# Shaping a minibinder against a SnoaL-like protein

A phenylalanine stands out from a sheet of the target, a SnoaL-like domain-containing protein from Actinomycetes. With nearby valines and isoleucines, it forms a hydrophobic patch bordered largely by acidic residues.

Target sequence: MASANIEAIRASYAGFRDRDIEGILSGMHPDVEWVHPEGMAQYGLGGTKLGHAGIKDFLAHVPTVLGGMKLAPKEFIEQGDRVVVFGTREVTSRRGTTVTLDFVHSWTMRDGRAARMEDIFDTVAFHELIES

Starting 65-residue binder: MSELIKELKEALKKASSAELIKLLKDAVKKAVKEAKENGEEDPQSVLIAIIDIMKEYQKERAKKQ

This is the structural model for those sequences.
Amino acid sequence: MASANIEAIRASYAGFRDRDIEGILSGMHPDVEWVHPEGMAQYGLGGTKLGHAGIKDFLAHVPTVLGGMKLAPKEFIEQGDRVVVFGTREVTSRRGTTVTLDFVHSWTMRDGRAARMEDIFDTVAFHELIES
Amino acid sequence: MSELIKELKEALKKASSAELIKLLKDAVKKAVKEAKENGEEDPQSVLIAIIDIMKEYQKERAKKQ
Repeated sequence: MASANIEAIRASYAGFRDRDIEGILSGMHPDVEWVHPEGMAQYGLGGTKLGHAGIKDFLAHVPTVLGGMKLAPKEFIEQGDRVVVFGTREVTSRRGTTVTLDFVHSWTMRDGRAARMEDIFDTVAFHELIES
Repeated sequence: MSELIKELKEALKKASSAELIKLLKDAVKKAVKEAKENGEEDPQSVLIAIIDIMKEYQKERAKKQ
């Protein structure tokens, strides 16, 4: 039996897979916090983006940094309103180099929708990919 | 819980960037398992603490990039 929290998160990941912005946002509150490591600030992708507008701005900025990204969420660990997702992503540099990197997303849920998503990953490896 | 947090912090001092996600995954899984077995007060709060530690670790490493 999949929880409402897991269903909302899976819908957002399906949106990422399908490049469907409405699908991505469907599991998220209008006031969601979209958080990436400060080490990504040099690329305009770090820190907290606020709301659906912040997520849209983040996603529109990604192609200036990367050639592509495909997420493969693999493990979901739900404890109360916190869902931690482990997975991998195929990340392609603008020059065409593709590597597989691990990611962790920590989702904070409220009333069946995400109030916060925090992306945790090896920013050194990511920086090296971007420069490849 | 306190011991797991100390162990994670110590491991992070020695870790390369490549080891970060494995350490996080191991800590999360251990916290959930121990909470179930030992009747820990609130496994959600332990997960929150682990994530906060990882974020602070990455913040400190970003200052050195």

The binder's second helix lays Ile21, Leu24 and Val28 on this patch, while its third runs alongside, from Pro43 near target Gln79 to Gln58 at target Phe121. Target residues are always marked as such, and all others belong to the binder.

Every structure and outcome here is computed, and none has been tested experimentally. Each variant is made from and compared with the current lead, initially the starting design.

## Variant 1

What do Lys25Met and Gln44Arg do together?

Prediction: Modelled binding is much weaker. Met25 still touches target Phe86 but cannot keep lysine's salt bridge to target Glu75. Arg44 leaves target Gln79 for a salt bridge with target Asp81. Either mutation could be responsible.

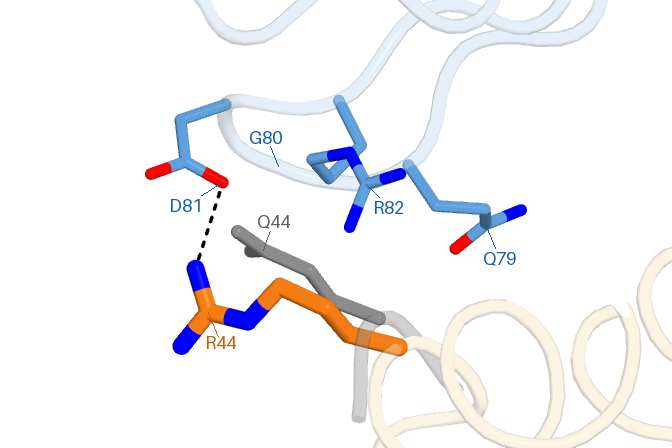
Gln44Arg beside target Gln79, Asp81 and Arg82, with the old side chain gray, the new one orange and target residues blue. Dashes in these pictures mark polar contacts in a single prediction; the text follows the consensus of the predictions, so the two can differ.

## Variant 2

What if Gln44Arg is paired with Pro43His?

Prediction: Binding is again expected to be much weaker. His43 hydrogen-bonds to target Gln79 and Arg44 pairs with target Asp81, but Ser17, Leu24 and Val32 lose packing contacts. The new polar links may not repay that loss.

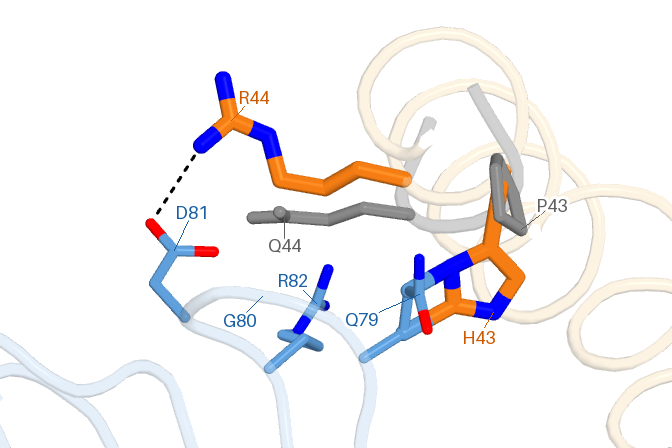
Gln44Arg and Pro43His near target Gln79 and Asp81.

## Variant 3

How does Gln44Trp fare alone?

Prediction: Computed binding is far weaker. Glutamine rested against target Gln79, whereas the tryptophan variant cannot be placed reliably, leaving no contacts to explain the result.

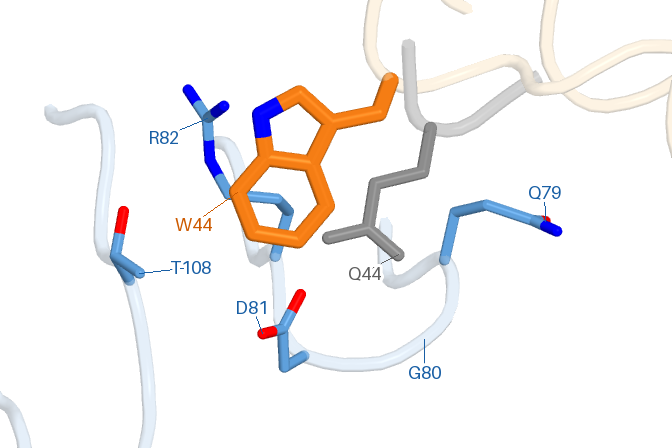
Gln44Trp with target Gln79, Arg82 and Thr108.

## Variant 4

What follows from Leu20Ile with Ile48Tyr?

Prediction: The pair gives much weaker predicted binding. Tyr48 stays against target Arg82 and hydrogen-bonds to target Asp81. However, Ile20 loses leucine's faint contact with target Phe121 and Asp122, and Ser17 lets go of target Asp122 and Val124. The mutations' effects cannot be separated.

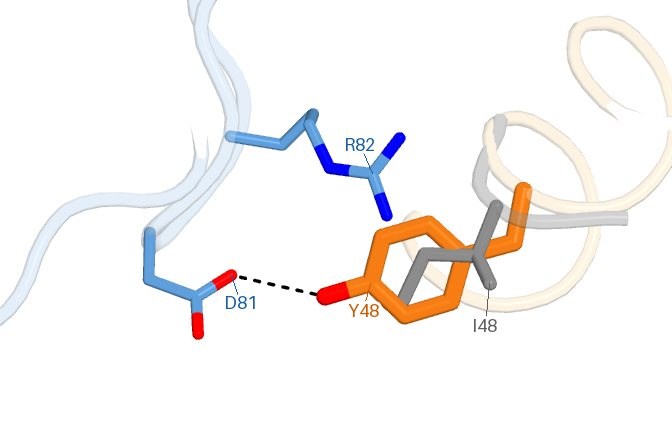
Ile48Tyr beside target Asp81 and Arg82.

## Variant 5

What is the effect of Gln44Glu?

Prediction: Modelled binding is stronger, and this variant becomes the current lead. Glu44 keeps the contact with target Gln79, adds one with target Gly80 and hydrogen-bonds to the backbone of target Asp81. A carboxylate accepts hydrogen bonds well, and nearby target Arg82 may favor its charge.

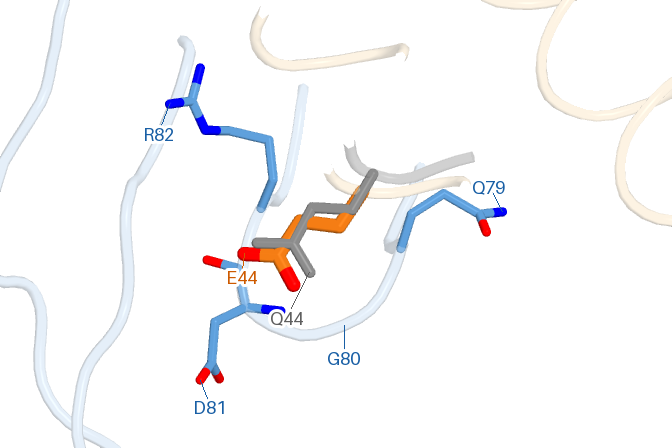
Gln44Glu with target Gln79, Gly80, Asp81 and Arg82.

## Variant 6

How do Ala18Arg and Glu44Arg compare with the current lead?

Prediction: They make computed binding much weaker. Position 18 only grazes target Asp122, before and after. Arg44 trades glutamate's packing and backbone hydrogen bond for a salt bridge to target Asp81, plausibly a poor exchange, though Arg18 may contribute.

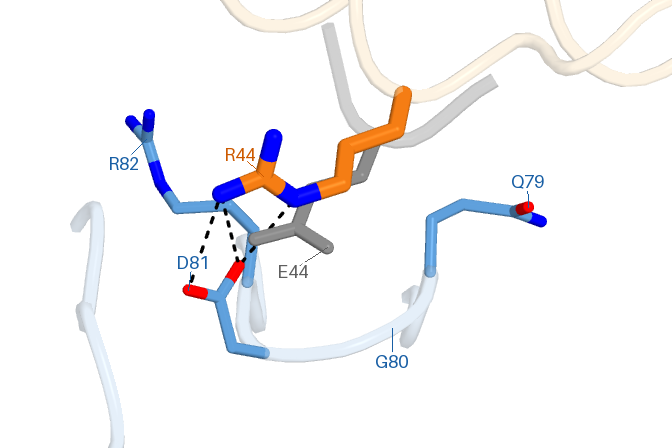
Glu44Arg near target Gln79, Gly80 and Asp81.

## Variant 7

What does Ala62Leu do near the end of the third helix?

Prediction: Expected binding is far weaker. Alanine only brushed target Gly39, while leucine presses against target Glu38 and Gly39. Elsewhere, Lys25 loses its salt bridge to target Glu75, suggesting that added bulk here disturbs the wider fit.

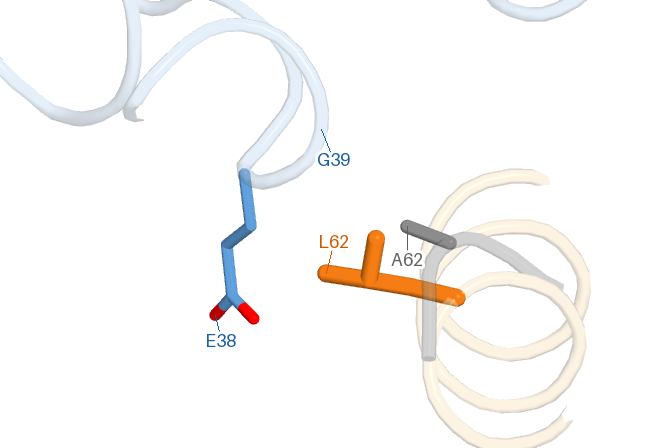
Ala62Leu beside target Glu38 and Gly39.

## Variant 8

How does the second helix respond to Lys25Arg?

Prediction: Modelled binding is about the same, so Lys25 stays. Arginine preserves both the salt bridge to target Glu75 and the contact with target Phe86. Either long, positive side chain apparently serves.

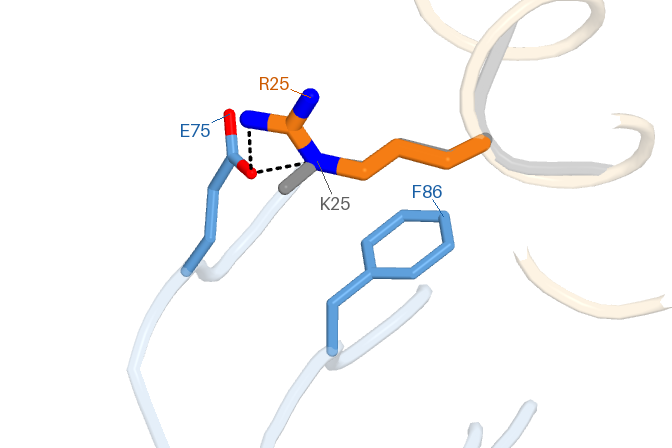
Lys25Arg with target Glu75 and Phe86.

## Variant 9

What happens with Ile21Met and Ile48Leu?

Prediction: Much weaker binding is expected. Met21 retains target Asp102 and Val104 but loses target Ile120, and Leu48 scarcely reaches target Arg82. Both remain hydrophobic, so shape probably matters at one or both positions.

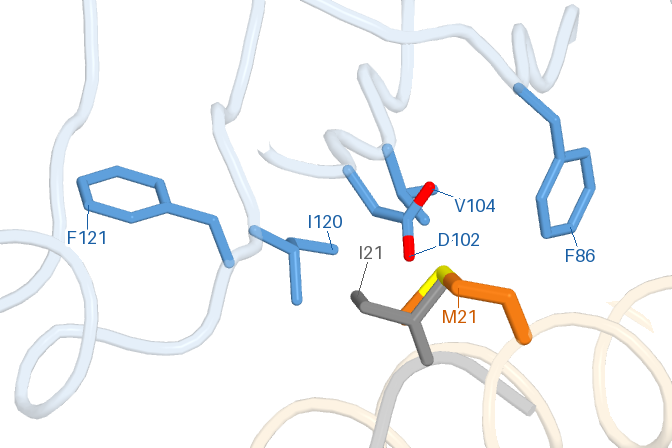
Ile21Met among target Asp102, Val104 and Ile120.

## Variant 10

What comes of Leu20Tyr?

Prediction: Computed binding is weaker. Leucine had no consistent partner, whereas tyrosine lies against target Phe121 and Asp122 and hydrogen-bonds to their backbone. Glu44 loses touch with target Gly80, but the contacts do not clearly explain the decline.

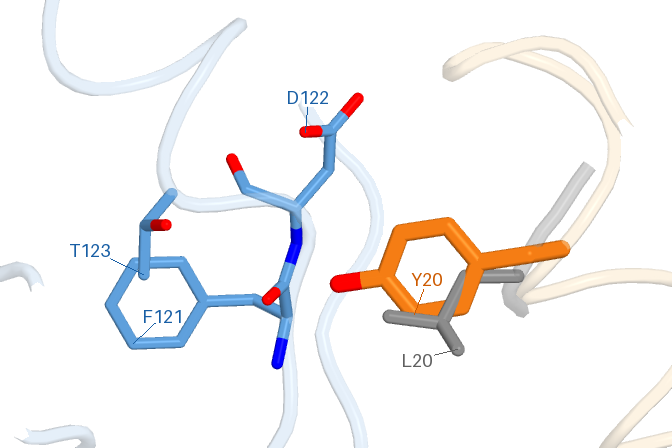
Leu20Tyr beside target Phe121 and Asp122.

## Variant 11

How does Ala62Thr fare?

Prediction: Expected binding is essentially unchanged, and Ala62 stays. Like alanine, threonine only skims the target, here at target Glu38 and Gly39. It may be small enough to avoid the disturbance seen with leucine.

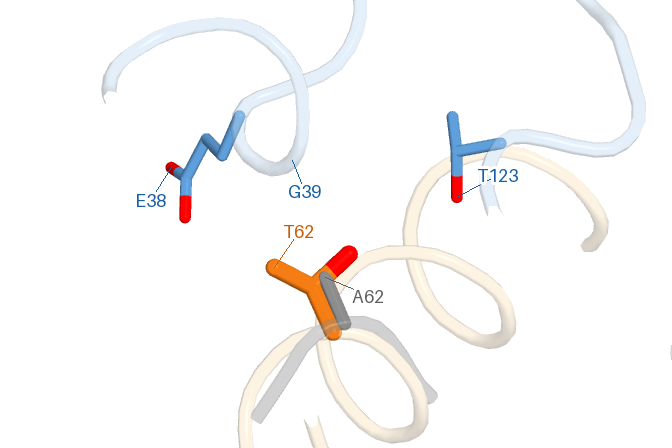
Ala62Thr near target Glu38 and Gly39.

## Variant 12

What do Pro43Ser and Ile51Arg do together?

Prediction: Modelled binding becomes far weaker. Ser43 largely withdraws from target Gln79. Arg51 gives up target Val84, Ser106 and Ile120 for a salt bridge to target Glu118, and the binder shifts. Lost hydrophobic packing is a likely cause, though neither mutation is tested alone.

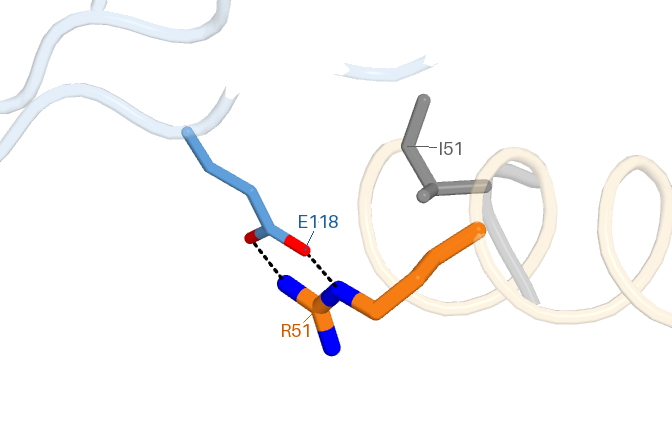
Ile51Arg near target Glu118, with the old binder laid onto the new pose.

## Variant 13

What about Glu44Trp with Ile51Asp?

Prediction: This combination is computed to bind much more weakly. Trp44 lies against target Gln79, Arg82 and Val84 but lacks the backbone hydrogen bond. Asp51 loses isoleucine's packing and sits near target Glu118, where like charges probably repel. The binder again changes position.

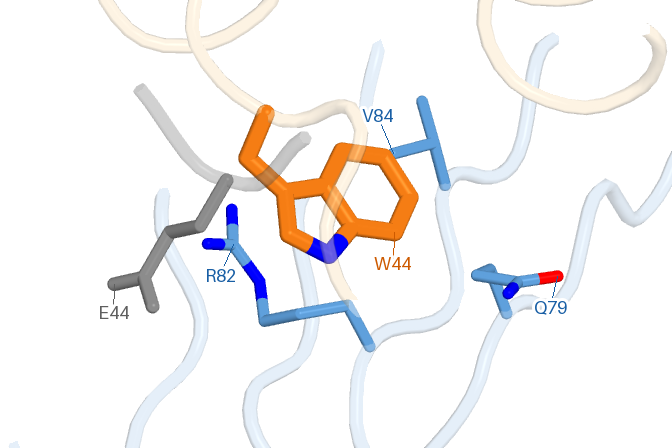
Glu44Trp with target Gln79, Arg82 and Val84, the old binder overlaid on the new pose.

## Variant 14

What does Ile48Asp do alone?

Prediction: It weakens modelled binding. Aspartate replaces packing against target Arg82 with a salt bridge to it. The cost of stripping water from the charges may outweigh their attraction.

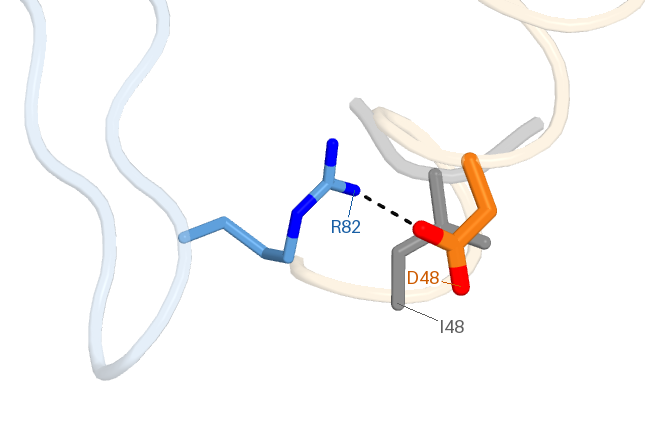
Ile48Asp beside target Arg82.

## Variant 15

How do Lys29Arg and Leu47Tyr fare?

Prediction: Binding is expected to be much weaker. Arg29 keeps the salt bridge to target Glu75 but loses target Ile77, while Tyr47 retains target Gln79, Arg82 and Val84. Ile21 and Leu24 both leave target Val104, so the larger side chains may displace the second helix.

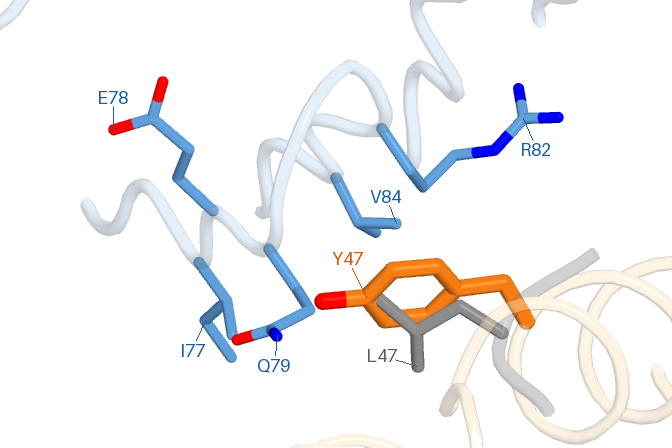
Leu47Tyr among target Gln79, Arg82 and Val84.

## Variant 16

What results from Glu44Gln with Gln65Val?

Prediction: Computed binding is far weaker. Gln44 keeps the backbone hydrogen bond to target Asp81 but loses target Gln79 and Gly80, and the terminal residue releases target Val124. Variant 5 suggests that reverting position 44 explains at least part of the drop.

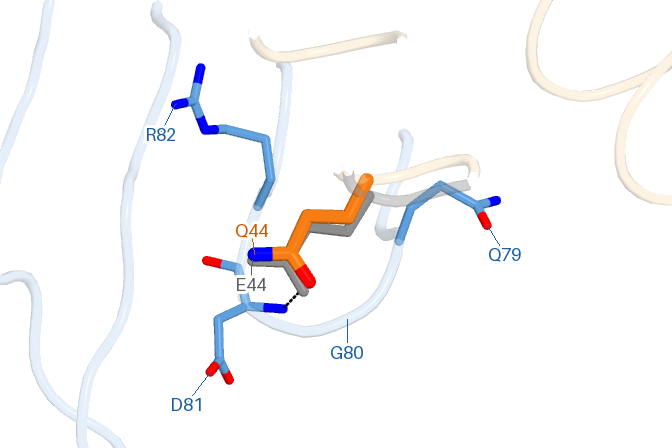
Glu44Gln with target Gln79, Gly80 and Asp81.

## Variant 17

What is the effect of Lys25Phe?

Prediction: Much weaker binding is predicted. The ring contacts target Glu75, Ile77 and Phe86 but cannot form lysine's salt bridge. Together with the methionine and arginine variants, this points to a need for positive charge here.

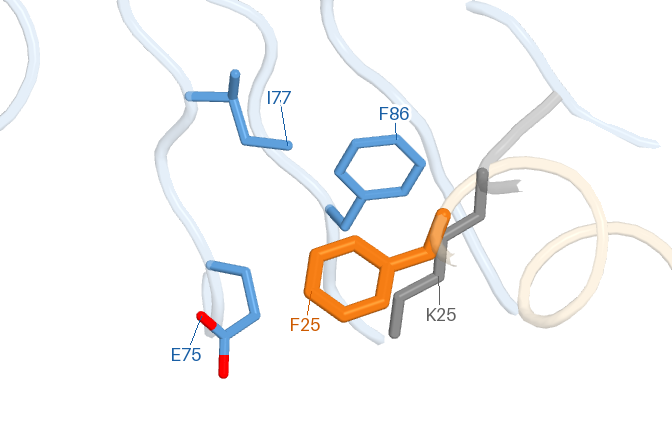
Lys25Phe beside target Glu75, Ile77 and Phe86.

## Variant 18

What happens with Ile48Val and Lys59Arg?

Prediction: Modelled binding holds roughly level, and neither mutation is kept. Val48 still meets target Arg82 and Arg59 still meets target Glu38, consistent with both being conservative replacements.

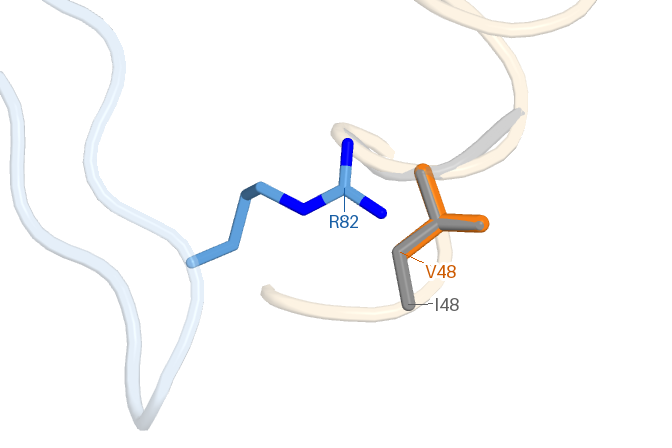
Ile48Val next to target Arg82.

## Variant 19

What do Pro43Gly and Ile48Ala do together?

Prediction: Computed binding is stronger, making this the current lead. Gly43 now only grazes target Gln79, as Ala48 does target Arg82. The reduced contacts do not explain the gain. Smaller residues might let the third helix settle more comfortably, but neither can be credited alone.

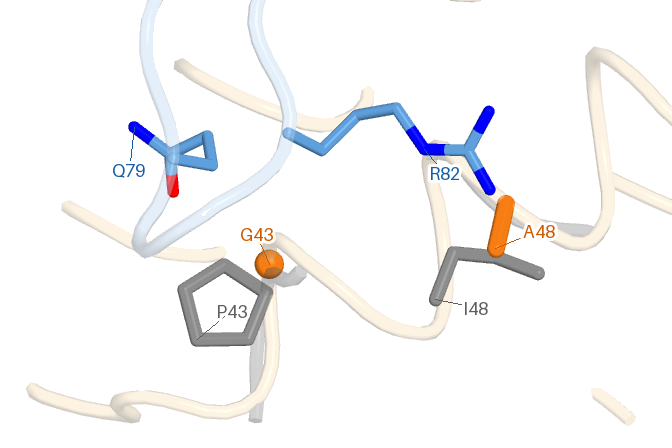
Pro43Gly and Ile48Ala near target Gln79 and Arg82.

## What this target wants

The best design carries Pro43Gly, Gln44Glu and Ile48Ala, and its predicted binding is much stronger than the starting design's, with a confidently modelled interface.

Final sequence: MSELIKELKEALKKASSAELIKLLKDAVKKAVKEAKENGEEDGESVLAAIIDIMKEYQKERAKKQ

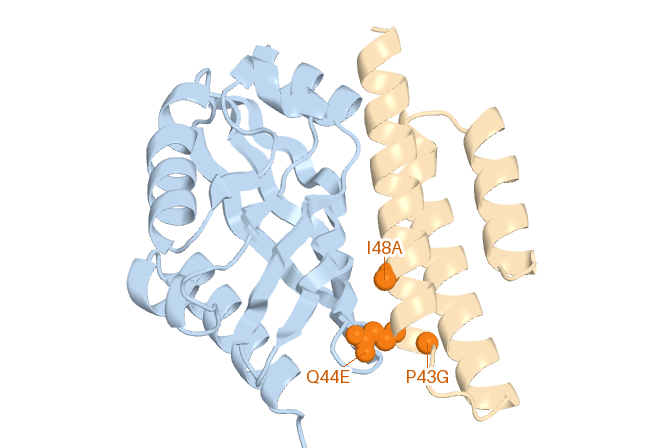
The final complex, with the target pale blue, the binder pale orange and side chains that differ from the start as orange spheres.

The predictions favor aliphatic side chains at binder positions 21, 24, 28 and 51, covering target Ile77, Phe86, Val104 and Ile120, with Leu47 alongside. Around them, Lys25 and Lys29 pair with target Glu75, Lys55 pairs with target Glu118, and Ser17 and Gln58 hydrogen-bond to the loop at target Phe121 and Asp122. Several of these are never varied, so their roles rest on modelled contacts alone.

Single mutations support lysine or arginine at 25, glutamate at 44 and a small residue at 62. Glycine at 43 and alanine at 48 are favored as a pair.

The predictions disfavor tyrosine at 20, phenylalanine at 25, tryptophan at 44, aspartate at 48 and leucine at 62. Paired mutations also argue against arginine at 44 and either charge at 51. Overall, they favor preserving the hydrophobic fit and the existing charge pairs over adding bulk or new salt bridges.